The starting design is an antibody Fv that sits against a helical surface of its target, a CP12 domain-containing protein from Synechococcus elongatus.

Target sequence: MTLTLQDRITEARSEAHQTCATFGKDDPQCRVAWDILEELQAEAAHHPEKTLREKAYRNYCDEFPNADECRMYDV

Starting design: VH: EVQLLESGGGLVQPGGSLRLSCAASGFAVRYSVMSWVRQAPGKGLEWVSAIAGRRGTTYYADSVKGRFTISRDNSKNTLYLQMNSLRAEDTAVYYCAKFKISLNVFDFWGQGTLVTVSS VL: DIVMTQSPDSLAVSLGERATINCKSSQSALAKGNDRQLLAWYQQKPGQPPKLLIYWASTRASGVPDRFSGSGSGTDFTLTISSLQAEDVAVYYCQQAHNFIVTFGQGTKVEIK

Co-folded model of the target and the binder:
Amino acid sequence: MTLTLQDRITEARSEAHQTCATFGKDDPQCRVAWDILEELQAEAAHHPEKTLREKAYRNYCDEFPNADECRMYDV
Amino acid sequence: EVQLLESGGGLVQPGGSLRLSCAASGFAVRYSVMSWVRQAPGKGLEWVSAIAGRRGTTYYADSVKGRFTISRDNSKNTLYLQMNSLRAEDTAVYYCAKFKISLNVFDFWGQGTLVTVSS
Amino acid sequence: DIVMTQSPDSLAVSLGERATINCKSSQSALAKGNDRQLLAWYQQKPGQPPKLLIYWASTRASGVPDRFSGSGSGTDFTLTISSLQAEDVAVYYCQQAHNFIVTFGQGTKVEIK
């Protein structure tokens, strides 16, 4: 199964934090782990997650169903 | 699920060339540290080469420097090992392996492909 | 160049008995940035690729039975199989890596006595 871009970012972030704690921030291995994370984040910036925006909007409207922006008649 | 599948092994004469492939799935080769590890028949494991980072920096064991070239094709999610000037001591099963930097280990291995260098 | 030496080269142990494998390295496995020991153990059965058993010297990989344990620090490490089972017959390798360059021990073959 192929991981989503967000799954890859989450994994790369964890990898970078662990690697840099283990080897030190100036170590080449820390730099490689960090560069991988930055490249994935750059890829995500070119393909913004519309599902993240949709999920945030849905979560807001689940908590505040009477908010003006959430009171849309069922169209 | 991560899967690695090597191919391209076979019988080749000394001085010949062969290109091994490793098709990867479940992760992106571009955002990974990938390696080749070999094992001569009845012998132990020997690291051969790695490719790491967005620049694709390459690393080689002294025994293969100048003869082998590791590369990757990110659009095909595939790792390669171009082997030139092959010698009898290059006879081995060649494994593709994914290196996990934080754990400092190979967390996934392919099944291997056999290269036999013989007259 | 890191040299890793395992002892013994070969080990025969009765079912249910303890098997002990040592790995000595010419270079410390202690991490620069924390207290982790960057030493791994692999199991390899005939006709199969190696399988990760232990990382960070003592942490079992997912799915590895409790009878496998790792210990040690610096340059001296031990893999212990507390109660040998038939399926544990394999060759075991220790491993260290620096800047993506990897070194394995020569391997220790474990057999049933």

Numbering is sequential along each chain and follows no antibody scheme. All structures here are models, and all binding effects are computed from them rather than measured.

CDR-H3 lies at the centre, where heavy-chain Lys100 forms a salt bridge with target Glu15, heavy-chain Ile101 rests against target Thr19, Gln29, Val32 and Ala33, and heavy-chain Ser102 hydrogen-bonds to target Glu15 and Thr19. CDR-H1 and CDR-H2 reach target Asp35, Glu39 and Leu40, while CDR-L1 covers target Thr22 and Phe23. Each step mutates the best design so far, called the parent.

## Step 1: CDR-L3

Light-chain Asn99 only grazes target Asp27, Pro28 and Gln29. True or false: Asn99His changes predicted binding very little?

False; predicted binding improves, and this variant becomes the parent. The histidine hydrogen-bonds to target Asp27, lies against Pro28 and makes a backbone hydrogen bond with Gln29. Its larger polar ring probably spans a gap that asparagine leaves open.

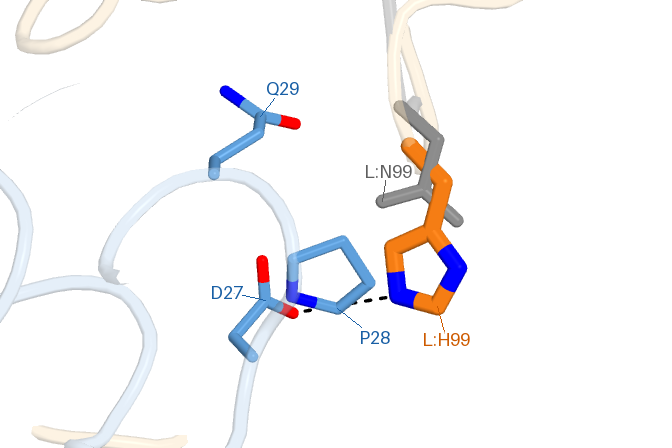
Light-chain Asn99His is shown with the old side chain in gray, the new one in orange, and target Asp27, Pro28 and Gln29 in blue. Throughout, dashed lines are the polar contacts of just the one model drawn; the text goes by what most predictions agree on, which may be fewer bonds.

## Step 2: CDR-H2 and CDR-L1

Heavy-chain Ala52Leu alters a contact with target Val32, and light-chain Leu38Ile alters one with target Thr22 and Phe23. Is the pair favourable or unfavourable for predicted binding?

Favourable, and both mutations are carried forward. The isoleucine keeps the same partners, the leucine only brushes target Val32, and a backbone hydrogen bond appears between heavy-chain Glu1 and target Met1. That link between chain ends may be incidental, so the contacts give no clear explanation.

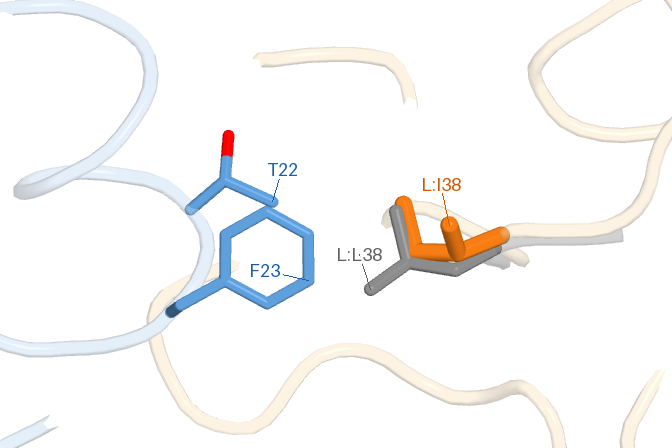
Light-chain Leu38Ile is shown beside target Thr22 and Phe23.

## Step 3: CDR-L3

Light-chain His99 hydrogen-bonds to target Asp27 and leans on Pro28. True or false: His99Phe strengthens predicted binding?

False; modelled binding gets far weaker, and the parent stays. Phenylalanine still meets target Pro28 but cannot hydrogen-bond to Asp27, and heavy-chain Ile101 loses a backbone hydrogen bond with target Gln29. A wholly nonpolar ring probably suits this acidic spot poorly.

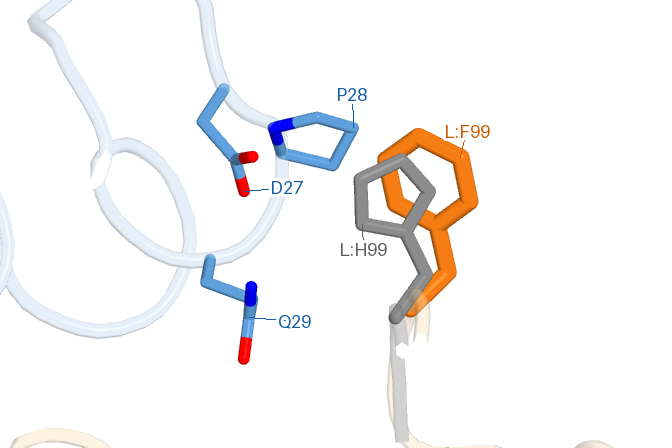
Light-chain His99Phe is shown beside target Asp27, Pro28 and Gln29.

## Step 4: CDR-H1, CDR-L1 and CDR-L3

Heavy-chain Ala28Ile enlarges a residue that hardly reaches target Arg8. Light-chain Ile38Leu and His99Asn restore the original residues facing target Thr22 and Phe23, and Asp27 and Pro28, respectively. How does this variant compare with the parent in predicted affinity?

It falls short and is dropped. Heavy-chain Ile28 packs against target Arg8, but light-chain Asn99 makes only glancing contact, and CDR-H3 loses hydrogen bonds to target Gln18 and Gln29. The reversions likely outweigh the added packing.

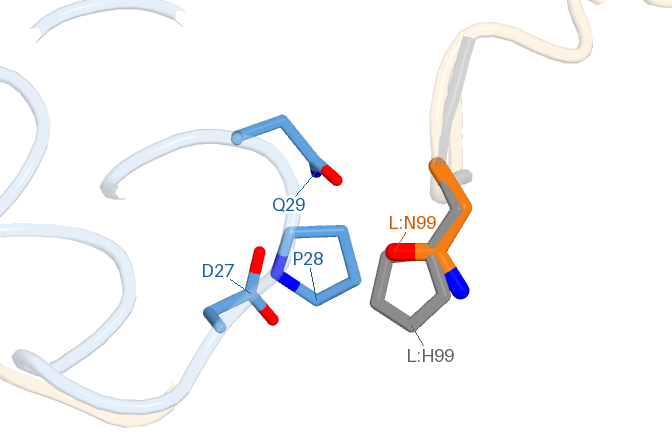
Light-chain His99Asn is shown beside target Asp27, Pro28 and Gln29.

## Step 5: CDR-L1

Light-chain Gly33 hydrogen-bonds to target Thr22, backbone to backbone. True or false: Gly33Ala changes predicted binding very little?

True, so the parent is kept. Alanine preserves the bond and adds contact with target Thr22 and Phe23. There seems to be room for a methyl group, but little reward for it.

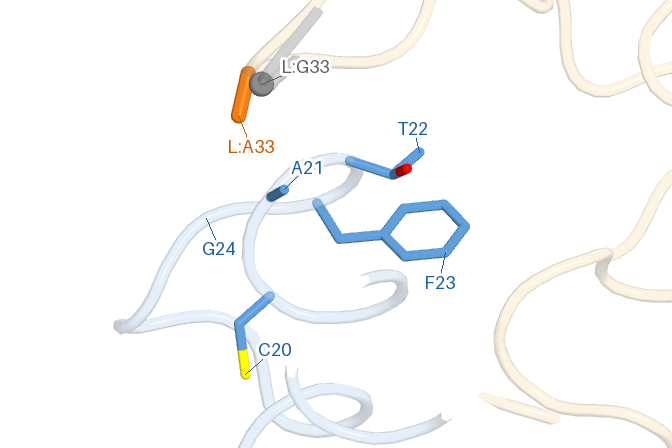
Light-chain Gly33Ala is shown along target Cys20 to Gly24.

## Step 6: CDR-H2

In the parent, heavy-chain Arg54 lies against target Glu39. Is Arg54Lys favourable or unfavourable for predicted binding?

Neither; it looks neutral and is not kept. Lysine forms a salt bridge with target Glu39, while heavy-chain Arg30 loses its own bridge to that residue. One charge pair may simply replace the other.

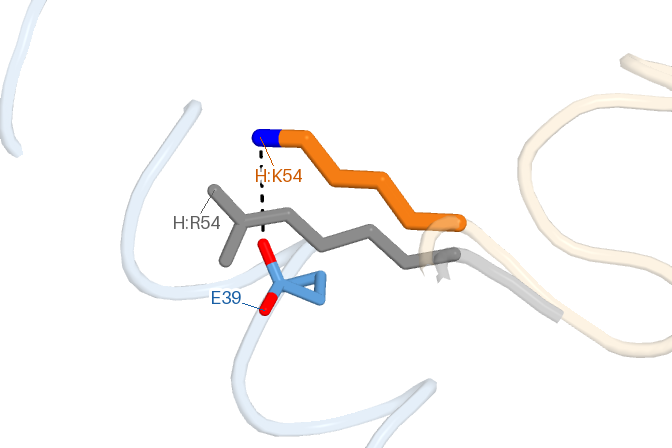
Heavy-chain Arg54Lys is shown beside target Glu39.

## Step 7: CDR-H2 and CDR-L3

Heavy-chain Leu52Val shortens a residue that brushes target Val32, and light-chain Phe100Leu removes a ring resting on target Gln29 and Val32. True or false: the pair strengthens predicted binding?

False; computed binding gets far weaker, and the parent stands. The valine packs against target Val32, but light-chain Leu100 keeps only target Gln29, and heavy-chain Ile101 loses its packing with target Thr19. Losing the broad ring is a plausible cause, although neither mutation is tested alone.

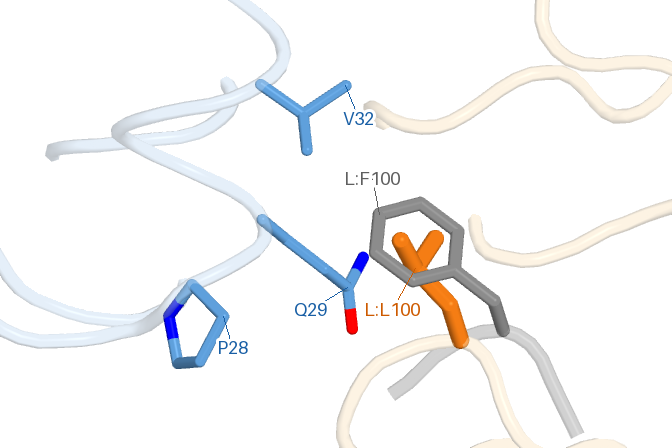
Light-chain Phe100Leu is shown beside target Pro28, Gln29 and Val32.

## Step 8: CDR-H1, CDR-H3 and CDR-L3

Heavy-chain Tyr31Lys replaces a ring lying on target Glu39 and Leu40, heavy-chain Lys100Asn replaces the salt-bridge partner of target Glu15, and light-chain Phe100Leu again alters the contact with target Gln29 and Val32. How does predicted affinity compare with the parent's?

It falls far short, and the variant is dropped. The model finds no reliable placement, so new contacts cannot be described. Removing two rings and a charge pair together probably takes away too much support.

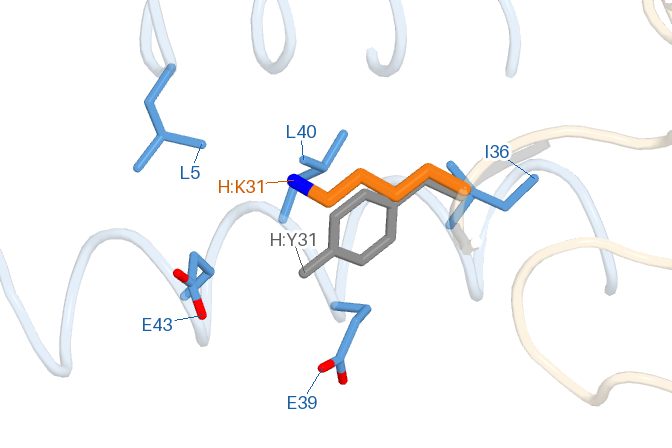
Heavy-chain Tyr31Lys is laid onto the parent's pose, near target Ile36, Glu39, Leu40 and Glu43.

## Step 9: CDR-H1 and CDR-H2

Heavy-chain Tyr31 covers target Glu39 and Leu40, and heavy-chain Arg54 also touches target Glu39. True or false: Tyr31His with Arg54Tyr changes predicted binding very little?

True, and the parent remains. Both new rings keep the old packing partners. This suggests that heavy-chain position 54 needs no positive charge, despite its acidic neighbour.

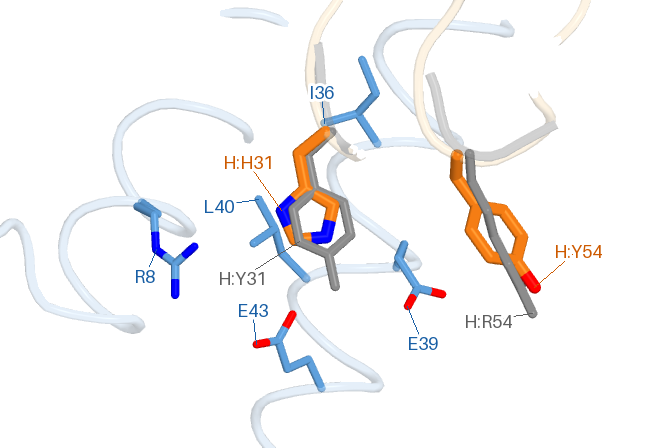
Heavy-chain Tyr31His and Arg54Tyr are shown with target Arg8, Ile36, Glu39, Leu40 and Glu43.

## Step 10: CDR-H1 and CDR-L3

Heavy-chain Phe27Ile changes a residue that skims target Arg8, while light-chain His99Lys changes the partner of target Asp27 and Pro28. Is the pair favourable or unfavourable for predicted binding?

Neither; it looks neutral, leaving the parent in place. The isoleucine remains peripheral, and the lysine packs against target Pro28 without hydrogen-bonding to Asp27. That bond therefore seems dispensable if the side chain is polar and still reaches the proline.

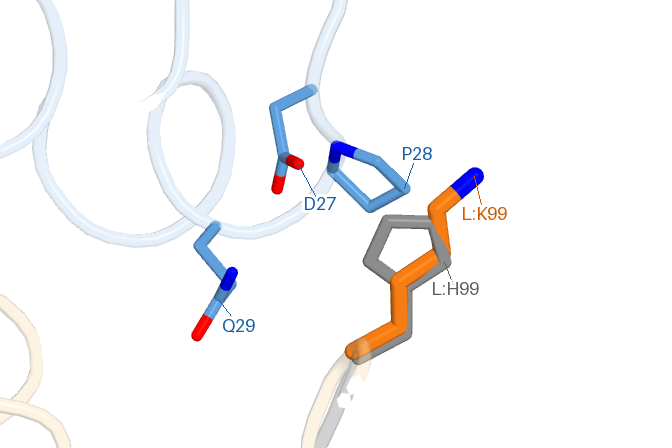
Light-chain His99Lys is shown beside target Asp27, Pro28 and Gln29.

## Step 11: CDR-H2, CDR-H3 and CDR-L3

Heavy-chain Arg55Glu alters a residue with no lasting target contact, heavy-chain Leu103Phe one that grazes target Gln18, and light-chain His99Glu the partner of target Asp27 and Pro28. True or false: together they strengthen predicted binding?

False; modelled binding is essentially unchanged, and none is kept. Neither mutated heavy-chain residue gains a contact. Light-chain Glu99 still rests on target Pro28 but brings a like charge near Asp27. New hydrogen bonds, from heavy-chain Ile101 to target Glu15 and light-chain Arg36 to target Thr22, may offset the repulsion.

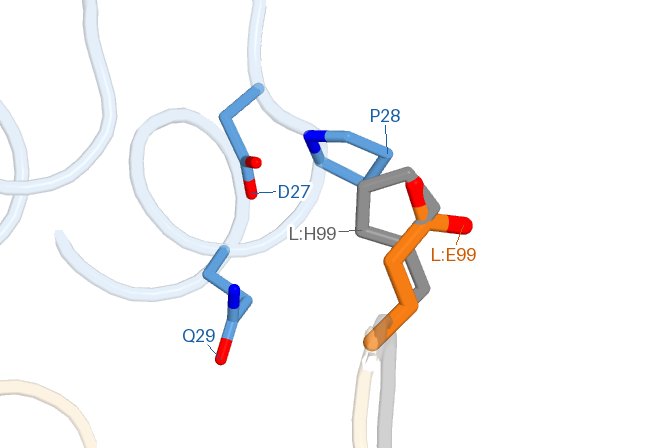
Light-chain His99Glu is shown beside target Asp27, Pro28 and Gln29.

## Step 12: CDR-H1 and CDR-L1

Heavy-chain Tyr31Ile replaces the ring on target Glu39 and Leu40, and light-chain Gly33Arg adds a long side chain where the backbone bonds to target Thr22. How does this variant compare in predicted affinity?

It falls short of the parent and is set aside. The isoleucine keeps both partners. The arginine touches target Thr22 and Gly24 but loses the backbone bond, and heavy-chain Ser102 gives up hydrogen bonds to target Glu15 and Gln18. Arginine's bulk may shift the fit, though the missing tyrosine could also contribute.

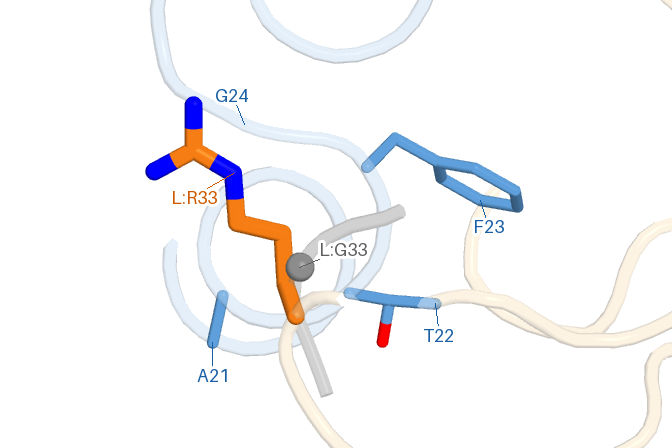
Light-chain Gly33Arg is shown along target Ala21 to Gly24.

## Step 13: CDR-H3 and CDR-L1

Heavy-chain Asn104Lys changes a residue that meets target Phe23 and hydrogen-bonds to Gln29. Light-chain Ala31Thr enlarges one that sits against target Thr22. Is the pair favourable or unfavourable for predicted binding?

Strongly unfavourable, so the parent stays. No dependable arrangement of the complex emerges. Both positions may be too confined for larger side chains, but their effects cannot be separated.

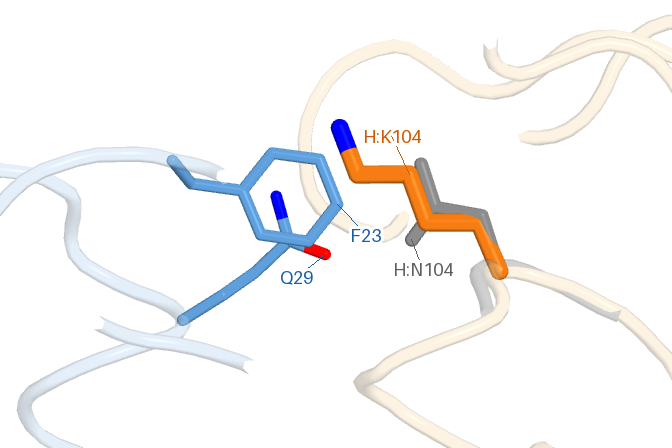
Heavy-chain Asn104Lys is shown with target Phe23 and Gln29.

## Step 14: CDR-H3 and CDR-L1

Heavy-chain Ser102Pro replaces a residue hydrogen-bonded to target Glu15, Gln18 and Thr19. Light-chain Ala31Tyr and Gly33Gln change two partners of target Thr22. True or false: the set strengthens predicted binding?

False; computed binding gets far weaker, and the set is discarded. The modelled placement is too uncertain to reveal contacts. Proline lacks both serine's hydroxyl and its backbone NH, and the larger light-chain residues may crowd target Thr22; either could explain the loss.

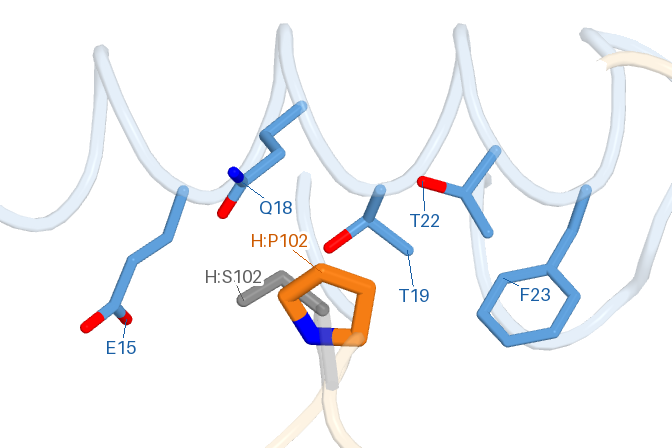
Heavy-chain Ser102Pro is shown with target Glu15, Gln18, Thr19, Thr22 and Phe23.

## Step 15: CDR-L1 and CDR-L3

Light-chain Ile38 touches target Thr22 and Phe23, and light-chain His99 engages target Asp27 and Pro28. True or false: Ile38Leu with His99Asn changes predicted binding very little?

False; predicted binding deteriorates sharply, and the parent is retained. The leucine keeps both partners, but the asparagine trades histidine's contacts for a hydrogen bond to target Gln29. CDR-H3 again loses bonds to target Gln18 and Gln29. Step 4 differs only by heavy-chain Ala28Ile and suffers less, which suggests that packing against target Arg8 helps.

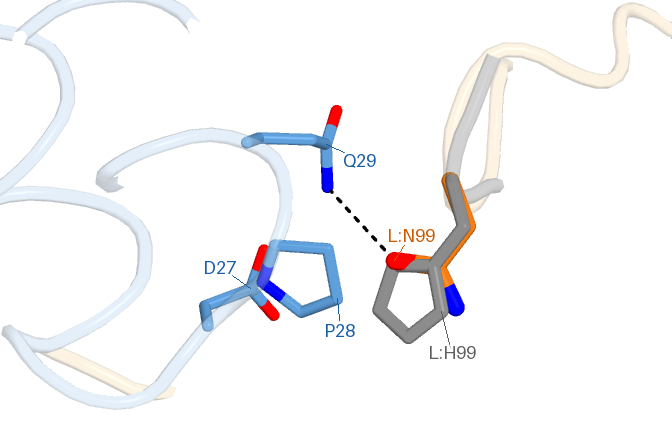
Light-chain His99Asn is shown beside target Asp27, Pro28 and Gln29.

## Step 16: CDR-H1 and CDR-L1

Heavy-chain Ala28Leu extends a residue that just reaches target Arg8, heavy-chain Arg30Asp reverses a charge paired with target Glu39, and light-chain Arg36Lys alters a residue with no persistent target contact. How does predicted affinity compare with the parent's?

The variant outperforms the parent, and all three mutations are kept. Heavy-chain Leu28 packs against target Arg8, and heavy-chain Leu52 settles onto target Val32. Neither the new aspartate nor the new lysine holds a contact. Leucine lying along the arginine's hydrocarbon stem could explain the gain, but no variant isolates it.

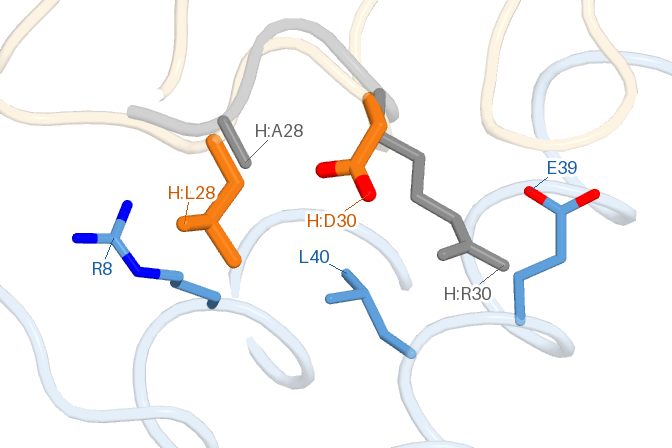
Heavy-chain Ala28Leu and Arg30Asp are shown with target Arg8, Glu39 and Leu40.

## The resulting design

The best design overall comes from step 16. It carries heavy-chain Ala28Leu, Arg30Asp and Ala52Leu with light-chain Arg36Lys, Leu38Ile and Asn99His. It is predicted to bind far better than the start, and its interface is modelled with confidence.

Final design: VH: EVQLLESGGGLVQPGGSLRLSCAASGFLVDYSVMSWVRQAPGKGLEWVSAILGRRGTTYYADSVKGRFTISRDNSKNTLYLQMNSLRAEDTAVYYCAKFKISLNVFDFWGQGTLVTVSS VL: DIVMTQSPDSLAVSLGERATINCKSSQSALAKGNDKQILAWYQQKPGQPPKLLIYWASTRASGVPDRFSGSGSGTDFTLTISSLQAEDVAVYYCQQAHHFIVTFGQGTKVEIK

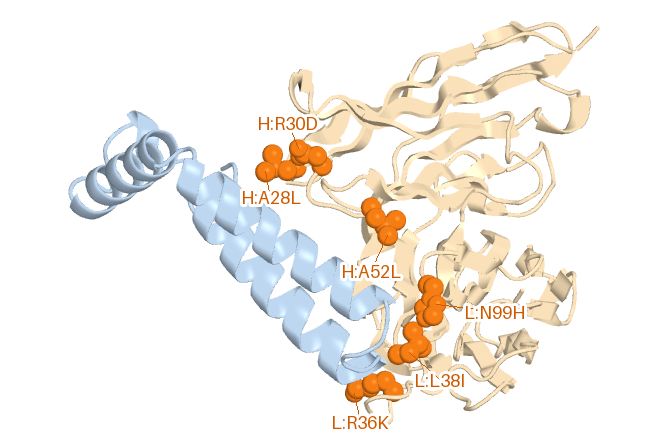
The whole final complex is shown with the target in pale blue, the binder in pale orange, and side chains that differ from the start as orange spheres.

## What this target wants

At the centre, the predictions favour keeping the CDR-H3 contacts: positive heavy-chain Lys100 against target Glu15, hydrophobic heavy-chain Ile101 against target Thr19 and Ala33, and small, polar heavy-chain Ser102 and Asn104 for hydrogen bonding. Variants that replace the lysine, serine or asparagine fare very poorly, though each carries other mutations too.

At light-chain position 99, they favour a polar side chain that packs against target Pro28. Histidine has the clearest support, lysine and glutamate are tolerated in combinations, and asparagine and phenylalanine do worse. More tentatively, they favour aromatic light-chain Phe100 over target Val32, branched light-chain Ile38 against target Phe23, and small residues at light-chain positions 31 and 33 beside target Thr22.

Toward the edge, the models favour a larger aliphatic residue at heavy-chain position 28 against target Arg8, and accept tyrosine or histidine at heavy-chain position 31 over target Glu39 and Leu40. A salt bridge to target Glu39 appears optional. The predictions argue against crowding target Thr22, placing a nonpolar ring beside target Asp27, shrinking the ring over target Val32, or disturbing the hydrogen bonds of CDR-H3.